Student: The target is the group 2 truncated hemoglobin GlbO, from Actinomycetes.

Target sequence: MSSGEQTATSFYEAVGGAETFRRLVAAFYREVAADEILRPLYPEEDLGPAERRLRMFLEQYWGGPRTYSDERGHPRLRMRHMPFKVGPLERDAWLRCMRIAVAELEPEVLDDEHRKALLDYLEMAAHSLMNSPI

Starting binder: GLEELEELLNLFRLFAFFSAMLLGAFSEEQLFELMEQAREWLEERFGEDEEAREEIERRFERFERFFRRYYARQ

Co-folded model of the target and the binder:
Amino acid sequence: MSSGEQTATSFYEAVGGAETFRRLVAAFYREVAADEILRPLYPEEDLGPAERRLRMFLEQYWGGPRTYSDERGHPRLRMRHMPFKVGPLERDAWLRCMRIAVAELEPEVLDDEHRKALLDYLEMAAHSLMNSPI
Amino acid sequence: GLEELEELLNLFRLFAFFSAMLLGAFSEEQLFELMEQAREWLEERFGEDEEAREEIERRFERFERFFRRYYARQ
Repeated sequence: MSSGEQTATSFYEAVGGAETFRRLVAAFYREVAADEILRPLYPEEDLGPAERRLRMFLEQYWGGPRTYSDERGHPRLRMRHMPFKVGPLERDAWLRCMRIAVAELEPEVLDDEHRKALLDYLEMAAHSLMNSPI
Repeated sequence: GLEELEELLNLFRLFAFFSAMLLGAFSEEQLFELMEQAREWLEERFGEDEEAREEIERRFERFERFFRRYYARQ
């Protein structure tokens, strides 16, 4: 917690900080767990570590503090199904799950300005990764 | 041929970037294990073609450089 500093409020702080991002990402993963398109992309039965990784990333992107996580000792992955197919179907499923999660945040938490900024970012992020950088 | 290789490299890139960055699906250790396995699979399949082998090496060096920075970014 920063005290005594005279800086502009970050997006993170403005929308409710850690609690809001916890709610957002938990809602997203609730949708993912039931999603026929996205769920198979996760190698592990327990989605907890993935949820924490995404939450930490989003918090930092929007101006939150860095958090530390010990991620050693994860199960070994086996690649049995090459090629893996990710395309517009997966992008659209990701956006659908994210839109549902964002919609669960009430206007008192996420007003029109911040809601638009968040949704615009999510759209850009999903579409940017689908463009091949070579 | 090289056309098929480029398609498979692009499919792997989309899968790895999407899963790691948008889904949070992999720890750093897991992603690098996946990249190693994918590289080996492609080398086994295309490795008799010197040009293909060089392309695999170039692309995976780029993927590894990107993801090292991604997981180290703090």

Tutor: All structures and outcomes here are a model's predictions, plausible but unmeasured.

Student: Could swapping the binder's leucine 22 to glycine, glutamine 30 to glutamate and glutamine 74 to arginine weaken the interaction?

Tutor: Yes, it likely weakens it greatly. In the starting binder, Leu22 in helix 1 rests against target Trp94, Ala126 and Leu129, Gln30 hydrogen-bonds to target Glu44, and Gln74 makes only glancing contact. The mutant cannot be placed reliably. Glycine removes a hydrophobic side chain and glutamate may repel Glu44, but their effects cannot be separated.

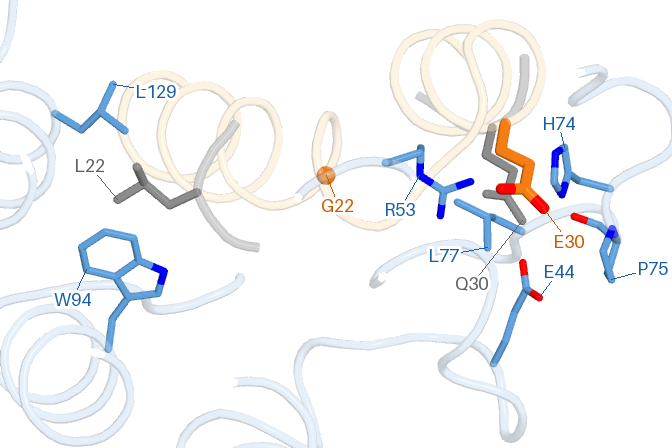
Glutamine 30 to glutamate and leucine 22 to glycine are overlaid on the earlier pose, with old side chains gray, new ones orange, and target residues, including Glu44 and Trp94, blue. Throughout, dashed lines are the polar contacts of just the one model drawn; the text follows the consensus of the predictions, so the two can differ.

Student: Does swapping phenylalanine 17 to glutamate, glutamate 36 to aspartate and glutamate 55 to leucine make a better binder?

Tutor: No, a far worse one is predicted, with no dependable pose. Of these positions, only Phe17 steadily touches the target, at Leu129. Putting a charge beside that nonpolar residue is a plausible cause.

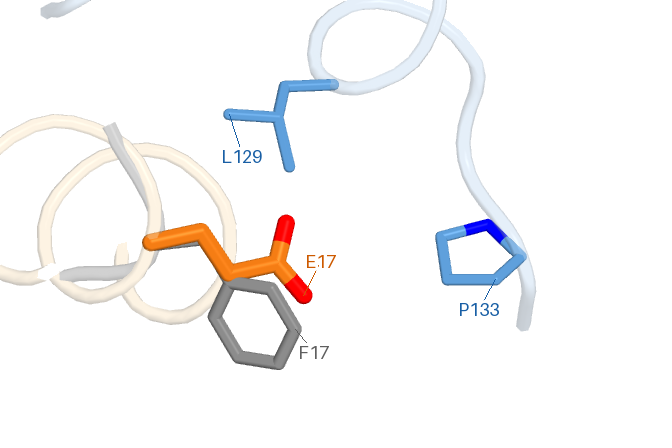
Phenylalanine 17 to glutamate is overlaid on the earlier pose near target Leu129 and Pro133.

Student: How does the mutant with phenylalanine 15 to asparagine, leucine 23 to isoleucine and tyrosine 70 to glutamine stack up against the running best?

Tutor: Far behind in predicted binding, and its placement is uncertain. Before the swaps, binder Phe15 meets target Leu41, Phe84 and Val86, Leu23 meets target Leu41 and Tyr42, and Tyr70 meets target Phe57. Trading two rings for smaller polar groups probably sacrifices packing, and isoleucine's branching may disturb position 23's backbone hydrogen bonds.

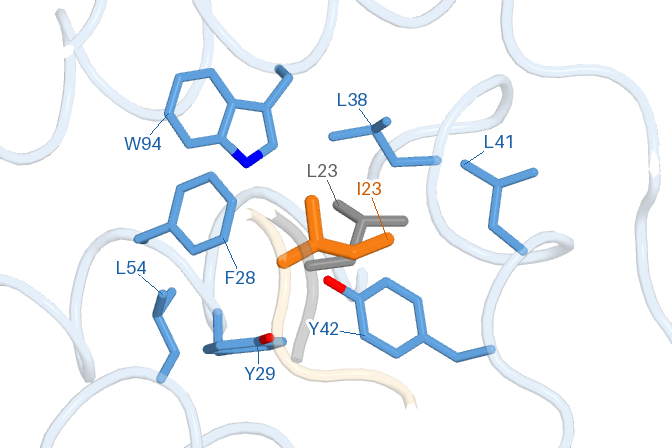
Leucine 23 to isoleucine is shown with target Tyr29, Leu41 and Tyr42.

Student: Tell me whether the phenylalanine 26 to tryptophan mutant gains or loses affinity.

Tutor: It is expected to lose affinity, so the start remains the running best. Phe26, in a binder loop, lies against target Pro43 and Leu77 while its backbone hydrogen-bonds to target Arg53. No convincing pose emerges with tryptophan, perhaps because its larger ring does not fit.

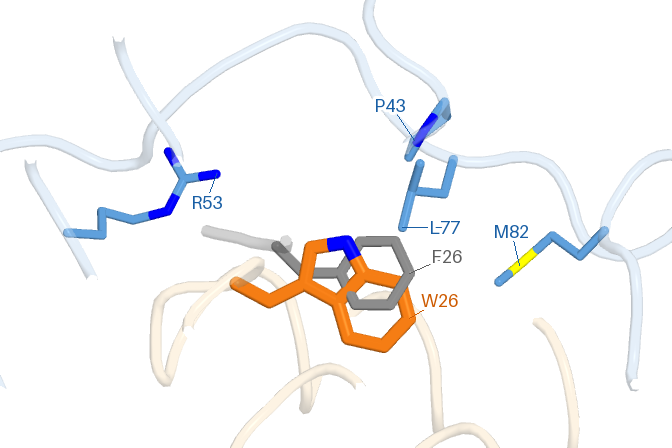
Phenylalanine 26 to tryptophan appears with target Pro43, Arg53 and Leu77.

Student: Could leucine 14 to arginine weaken the interaction?

Tutor: Unlikely; it should strengthen it, and this mutant becomes the running best. This helix 1 position shifts from target Met130 to Leu129, and binder Phe15 and Phe26 both pick up target Met82, though some helix 2 contacts lapse. Arginine's long stem may supply packing while its charge stays in water.

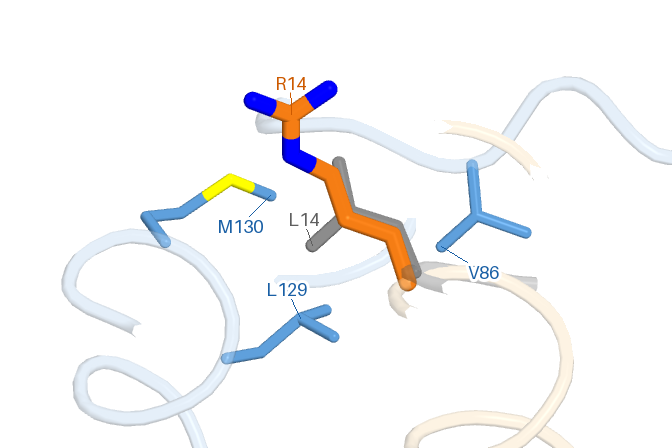
Leucine 14 to arginine is shown with target Val86, Leu129 and Met130.

Student: Does swapping leucine 22 to valine, arginine 59 to phenylalanine and arginine 73 to glutamine improve the binder?

Tutor: No, it is predicted to be much worse, with no trustworthy placement. Valine may be too short to match Leu22's packing against target Trp94 and Ala125. However, binder Arg59 grazes target Ile134 and Arg73 has a backbone hydrogen bond to target Gln60, so those swaps could contribute.

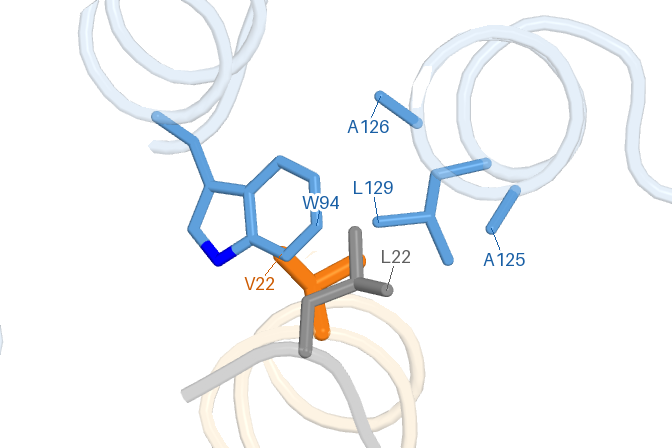
Leucine 22 to valine appears with target Trp94, Ala125 and Leu129.

Student: How does phenylalanine 15 to isoleucine compare with the running best?

Tutor: Far behind in modelled binding. Isoleucine touches the same target residues, Met82, Pro83, Phe84 and Val86, although binder Phe12 loses target Phe84. The contacts hardly explain so large a drop; perhaps a flat ring covers this loop better.

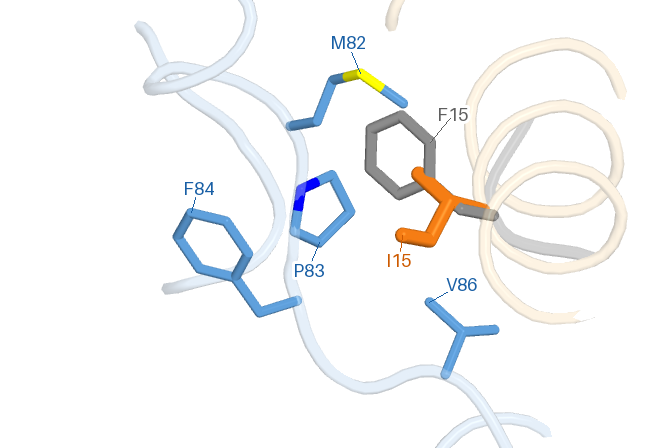
Phenylalanine 15 to isoleucine is shown with target Met82, Pro83, Phe84 and Val86.

Student: Tell me whether glutamate 33 to valine gains or loses affinity.

Tutor: It loses predicted affinity. Glu33, in the binder's second helix, forms a salt bridge with target Arg76, whereas valine makes no lasting contact. Losing that charge pair probably matters, and binder Phe15 and Phe26 also slip off target Met82.

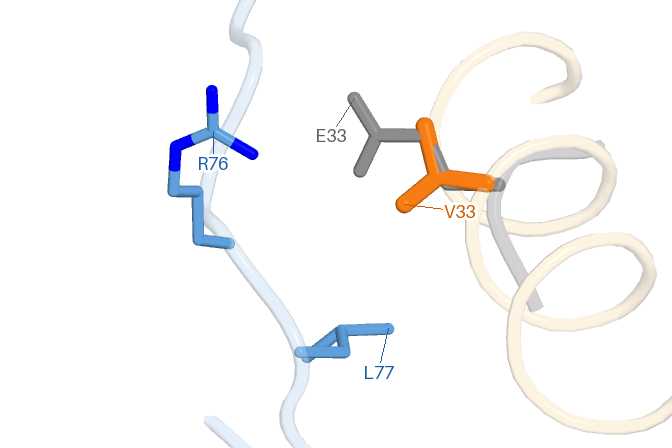
Glutamate 33 to valine appears with target Arg76 and Leu77.

Student: Could arginine 59 to glutamate weaken the interaction?

Tutor: Unlikely; it should stay similar, and the swap is not kept. Arg59, in helix 3, only brushes target Ile134, and glutamate has no stable partner. Such a peripheral position apparently tolerates either charge.

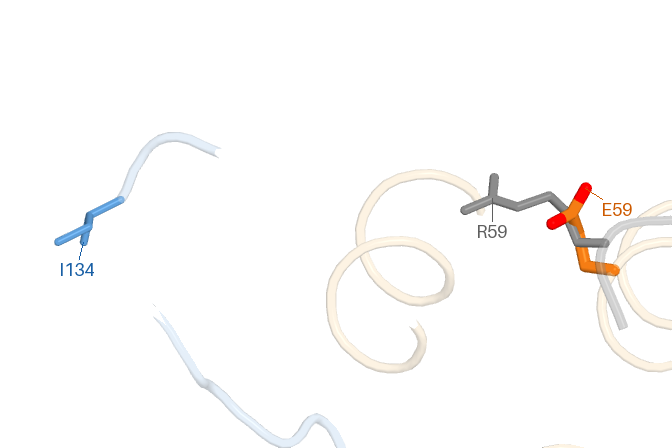
Arginine 59 to glutamate is shown with target Ile134.

Student: Does swapping arginine 13 to lysine, phenylalanine 18 to leucine and leucine 22 to phenylalanine make a better binder?

Tutor: No, the model predicts a far worse one and cannot settle its position. In the running best, Arg13 hydrogen-bonds to target Leu129's backbone, Phe18 nestles among target Leu38, Leu41, Val86 and Trp94, and Leu22 also meets Trp94. Each swap preserves charge or hydrophobicity, which suggests that shape matters somewhere along this helix.

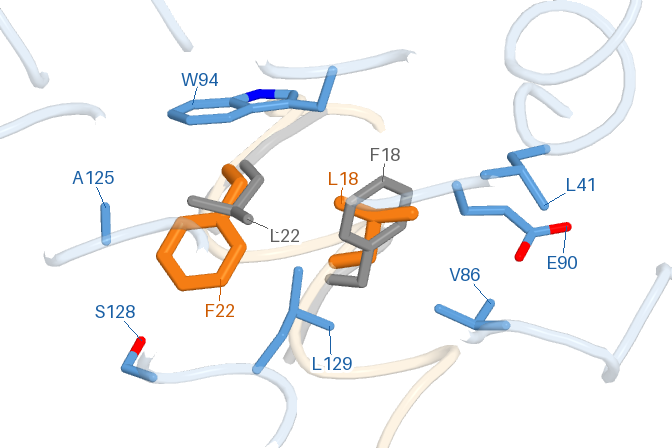
Phenylalanine 18 to leucine and leucine 22 to phenylalanine appear with target Leu41, Trp94 and Leu129.

Student: How does glutamine 37 to glutamate stack up against the running best?

Tutor: Far behind in computed binding. Gln37, in helix 2, hydrogen-bonds to the backbone of target Leu77 and Met79. Glutamate trades those bonds for a salt bridge with target Arg76. It lacks the amide's hydrogen bond donor, and the new charge pair seems a poor substitute.

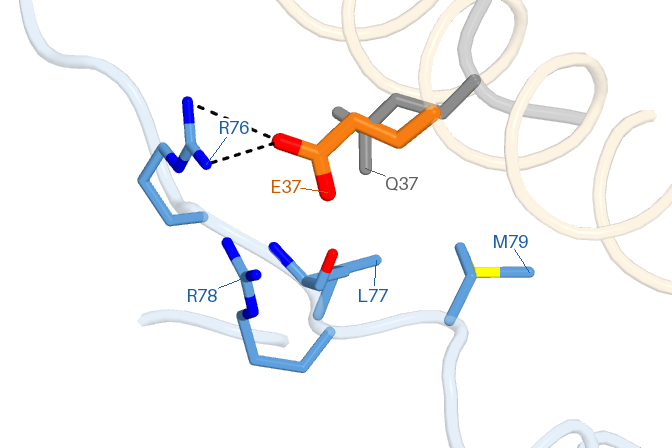
Glutamine 37 to glutamate is shown with target Arg76, Leu77 and Met79.

Student: Tell me whether combining glutamate 6 to arginine, phenylalanine 26 to leucine and glutamine 37 to glutamate gains or loses affinity.

Tutor: It is predicted to lose affinity. Binder position 6 has no consistent contact either way, Leu26 only skims target Arg53 and Leu77, and Glu37 again lacks glutamine's hydrogen bonds. The contacts do not explain why the loss is milder than with Glu37 alone.

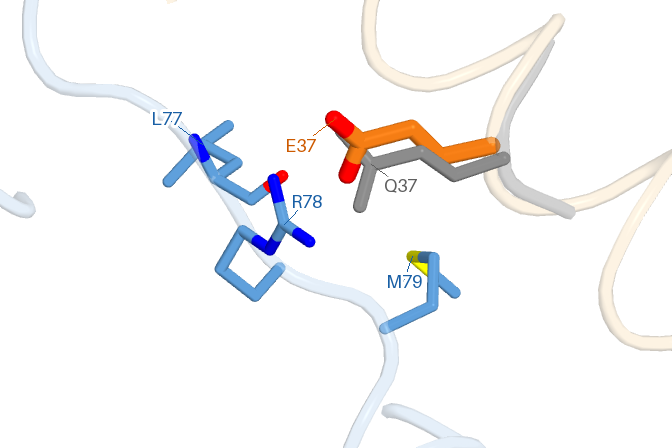
Glutamine 37 to glutamate appears with target Leu77, Arg78 and Met79.

Student: Could leucine 23 to valine, glycine 24 to tyrosine and glutamate 29 to glycine weaken the interaction?

Tutor: Yes, they likely weaken it severely, leaving no reliable pose. Binder Leu23 makes backbone hydrogen bonds to target Tyr29 and Tyr42, and Gly24 to target Arg53, while Glu29 has no steady partner on the target. A shorter side chain at 23 or a bulky one at 24 could distort this close-fitting turn.

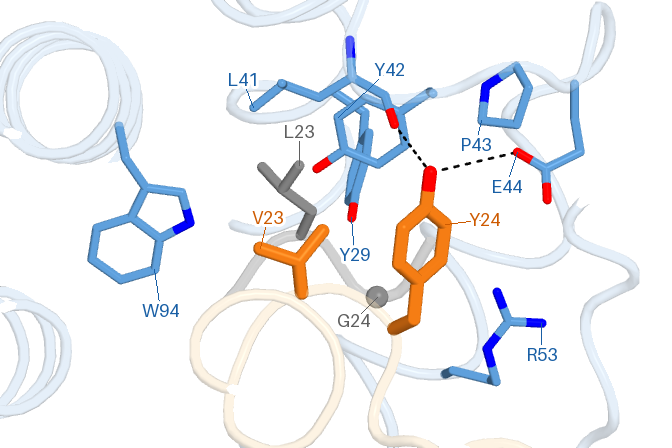
Leucine 23 to valine and glycine 24 to tyrosine are shown with target Tyr29, Tyr42 and Arg53.

Student: Does phenylalanine 17 to leucine make a better binder?

Tutor: Yes, it is predicted to, and Leu17 joins Arg14 in the running best. Leucine keeps the contact with target Leu129 and adds target Ile134, which binder Phe63 now reaches too. A smaller side chain that is still nonpolar may let these surfaces settle together.

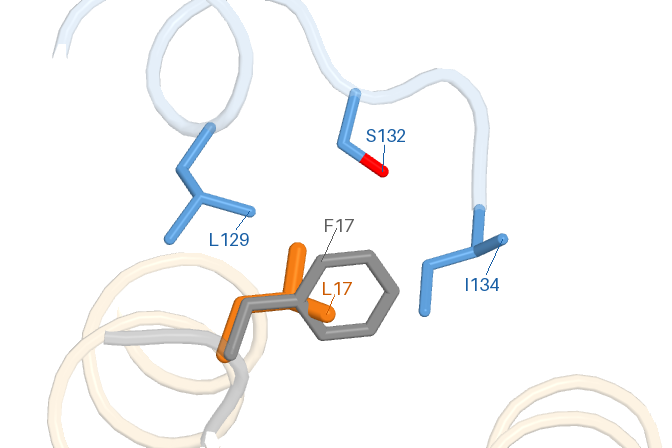
Phenylalanine 17 to leucine appears with target Leu129, Ser132 and Ile134.

Student: How does tryptophan 41 to phenylalanine compare with the running best?

Tutor: Roughly level in predicted binding, so Trp41 stays in helix 2. The smaller ring keeps target Met79 but loses target Met82, which binder Phe15 and Phe26 now touch, possibly compensating.

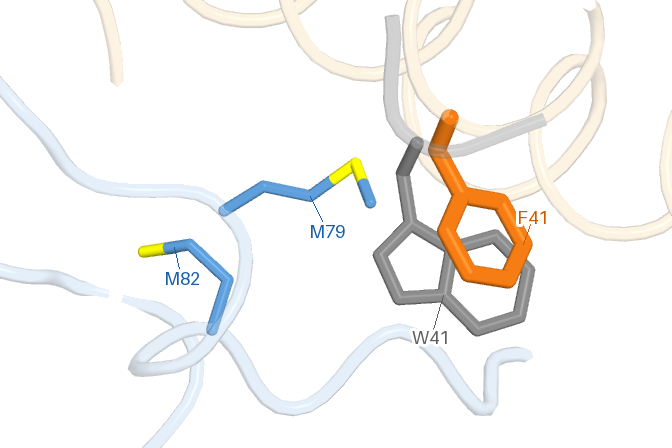
Tryptophan 41 to phenylalanine is shown with target Met79 and Met82.

Student: Tell me whether the mutant with leucine 11 to glutamine, arginine 13 to glutamine and tyrosine 70 to phenylalanine gains or loses affinity.

Tutor: It gains predicted affinity, and all three swaps are kept. Binder Leu11 rests on target Lys85, which Gln11 merely grazes. Gln13 retains arginine's hydrogen bond to target Ser132's backbone but drops the one to Ile134, and Phe70 meets target Phe57 as tyrosine does. These contacts offer no clear explanation, and no single swap earns the credit.

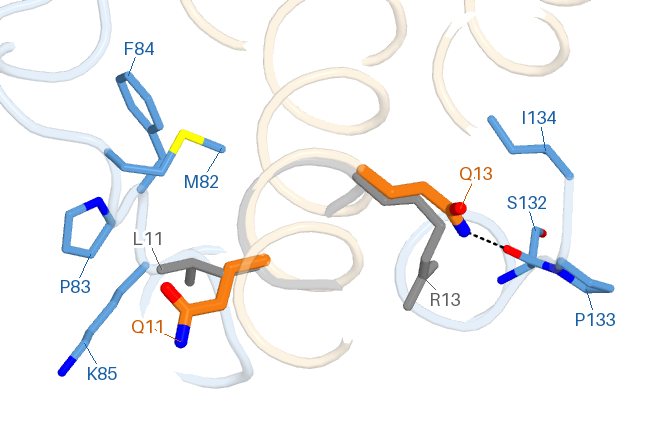
Arginine 13 to glutamine and leucine 11 to glutamine appear with target Lys85, Ser132 and Ile134.

Student: Which design is best overall?

Tutor: That last mutant, with Gln11, Gln13, Arg14, Leu17 and Phe70. It is predicted to bind far better than the start, with a confidently modelled interface.

Its sequence: GLEELEELLNQFQRFALFSAMLLGAFSEEQLFELMEQAREWLEERFGEDEEAREEIERRFERFERFFRRFYARQ

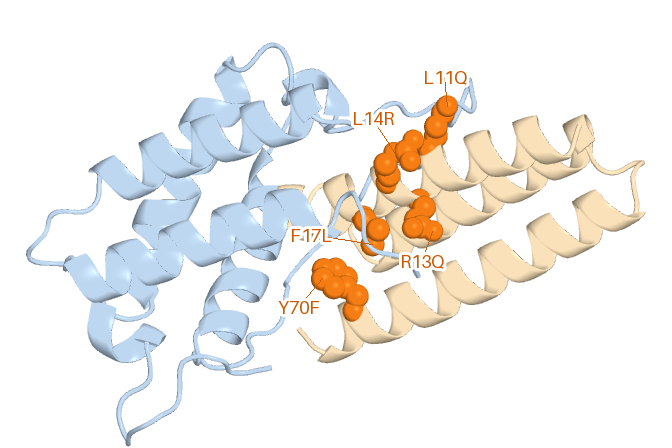
The final complex shows the target in pale blue and the binder in pale orange, with side chains that differ from the start as orange spheres.

Student: What does this target want from a binder?

Tutor: The predictions favor a hydrophobic face on helix 1, with Phe15 against target Phe84 and Val86, and Phe18 and Leu22 around target Trp94. They favor keeping binder residues 23 to 26, whose backbone bonds to target Tyr29, Tyr42 and Arg53. Helix 2 does best with an amide at 37 for the target's backbone, glutamate at 33, and either tested ring at 41 against target Met79.

Arginine at binder position 14 and leucine at 17 each help, although neither keeps a steady contact in the final model, while Gln11, Gln13 and Phe70 are supported only as a set. The predictions argue against isoleucine at 15, tryptophan at 26, valine at 33 and glutamate at 37. Charging position 17 or reshaping 18 and 22 to 24 also looks risky, though that evidence comes only from combined swaps.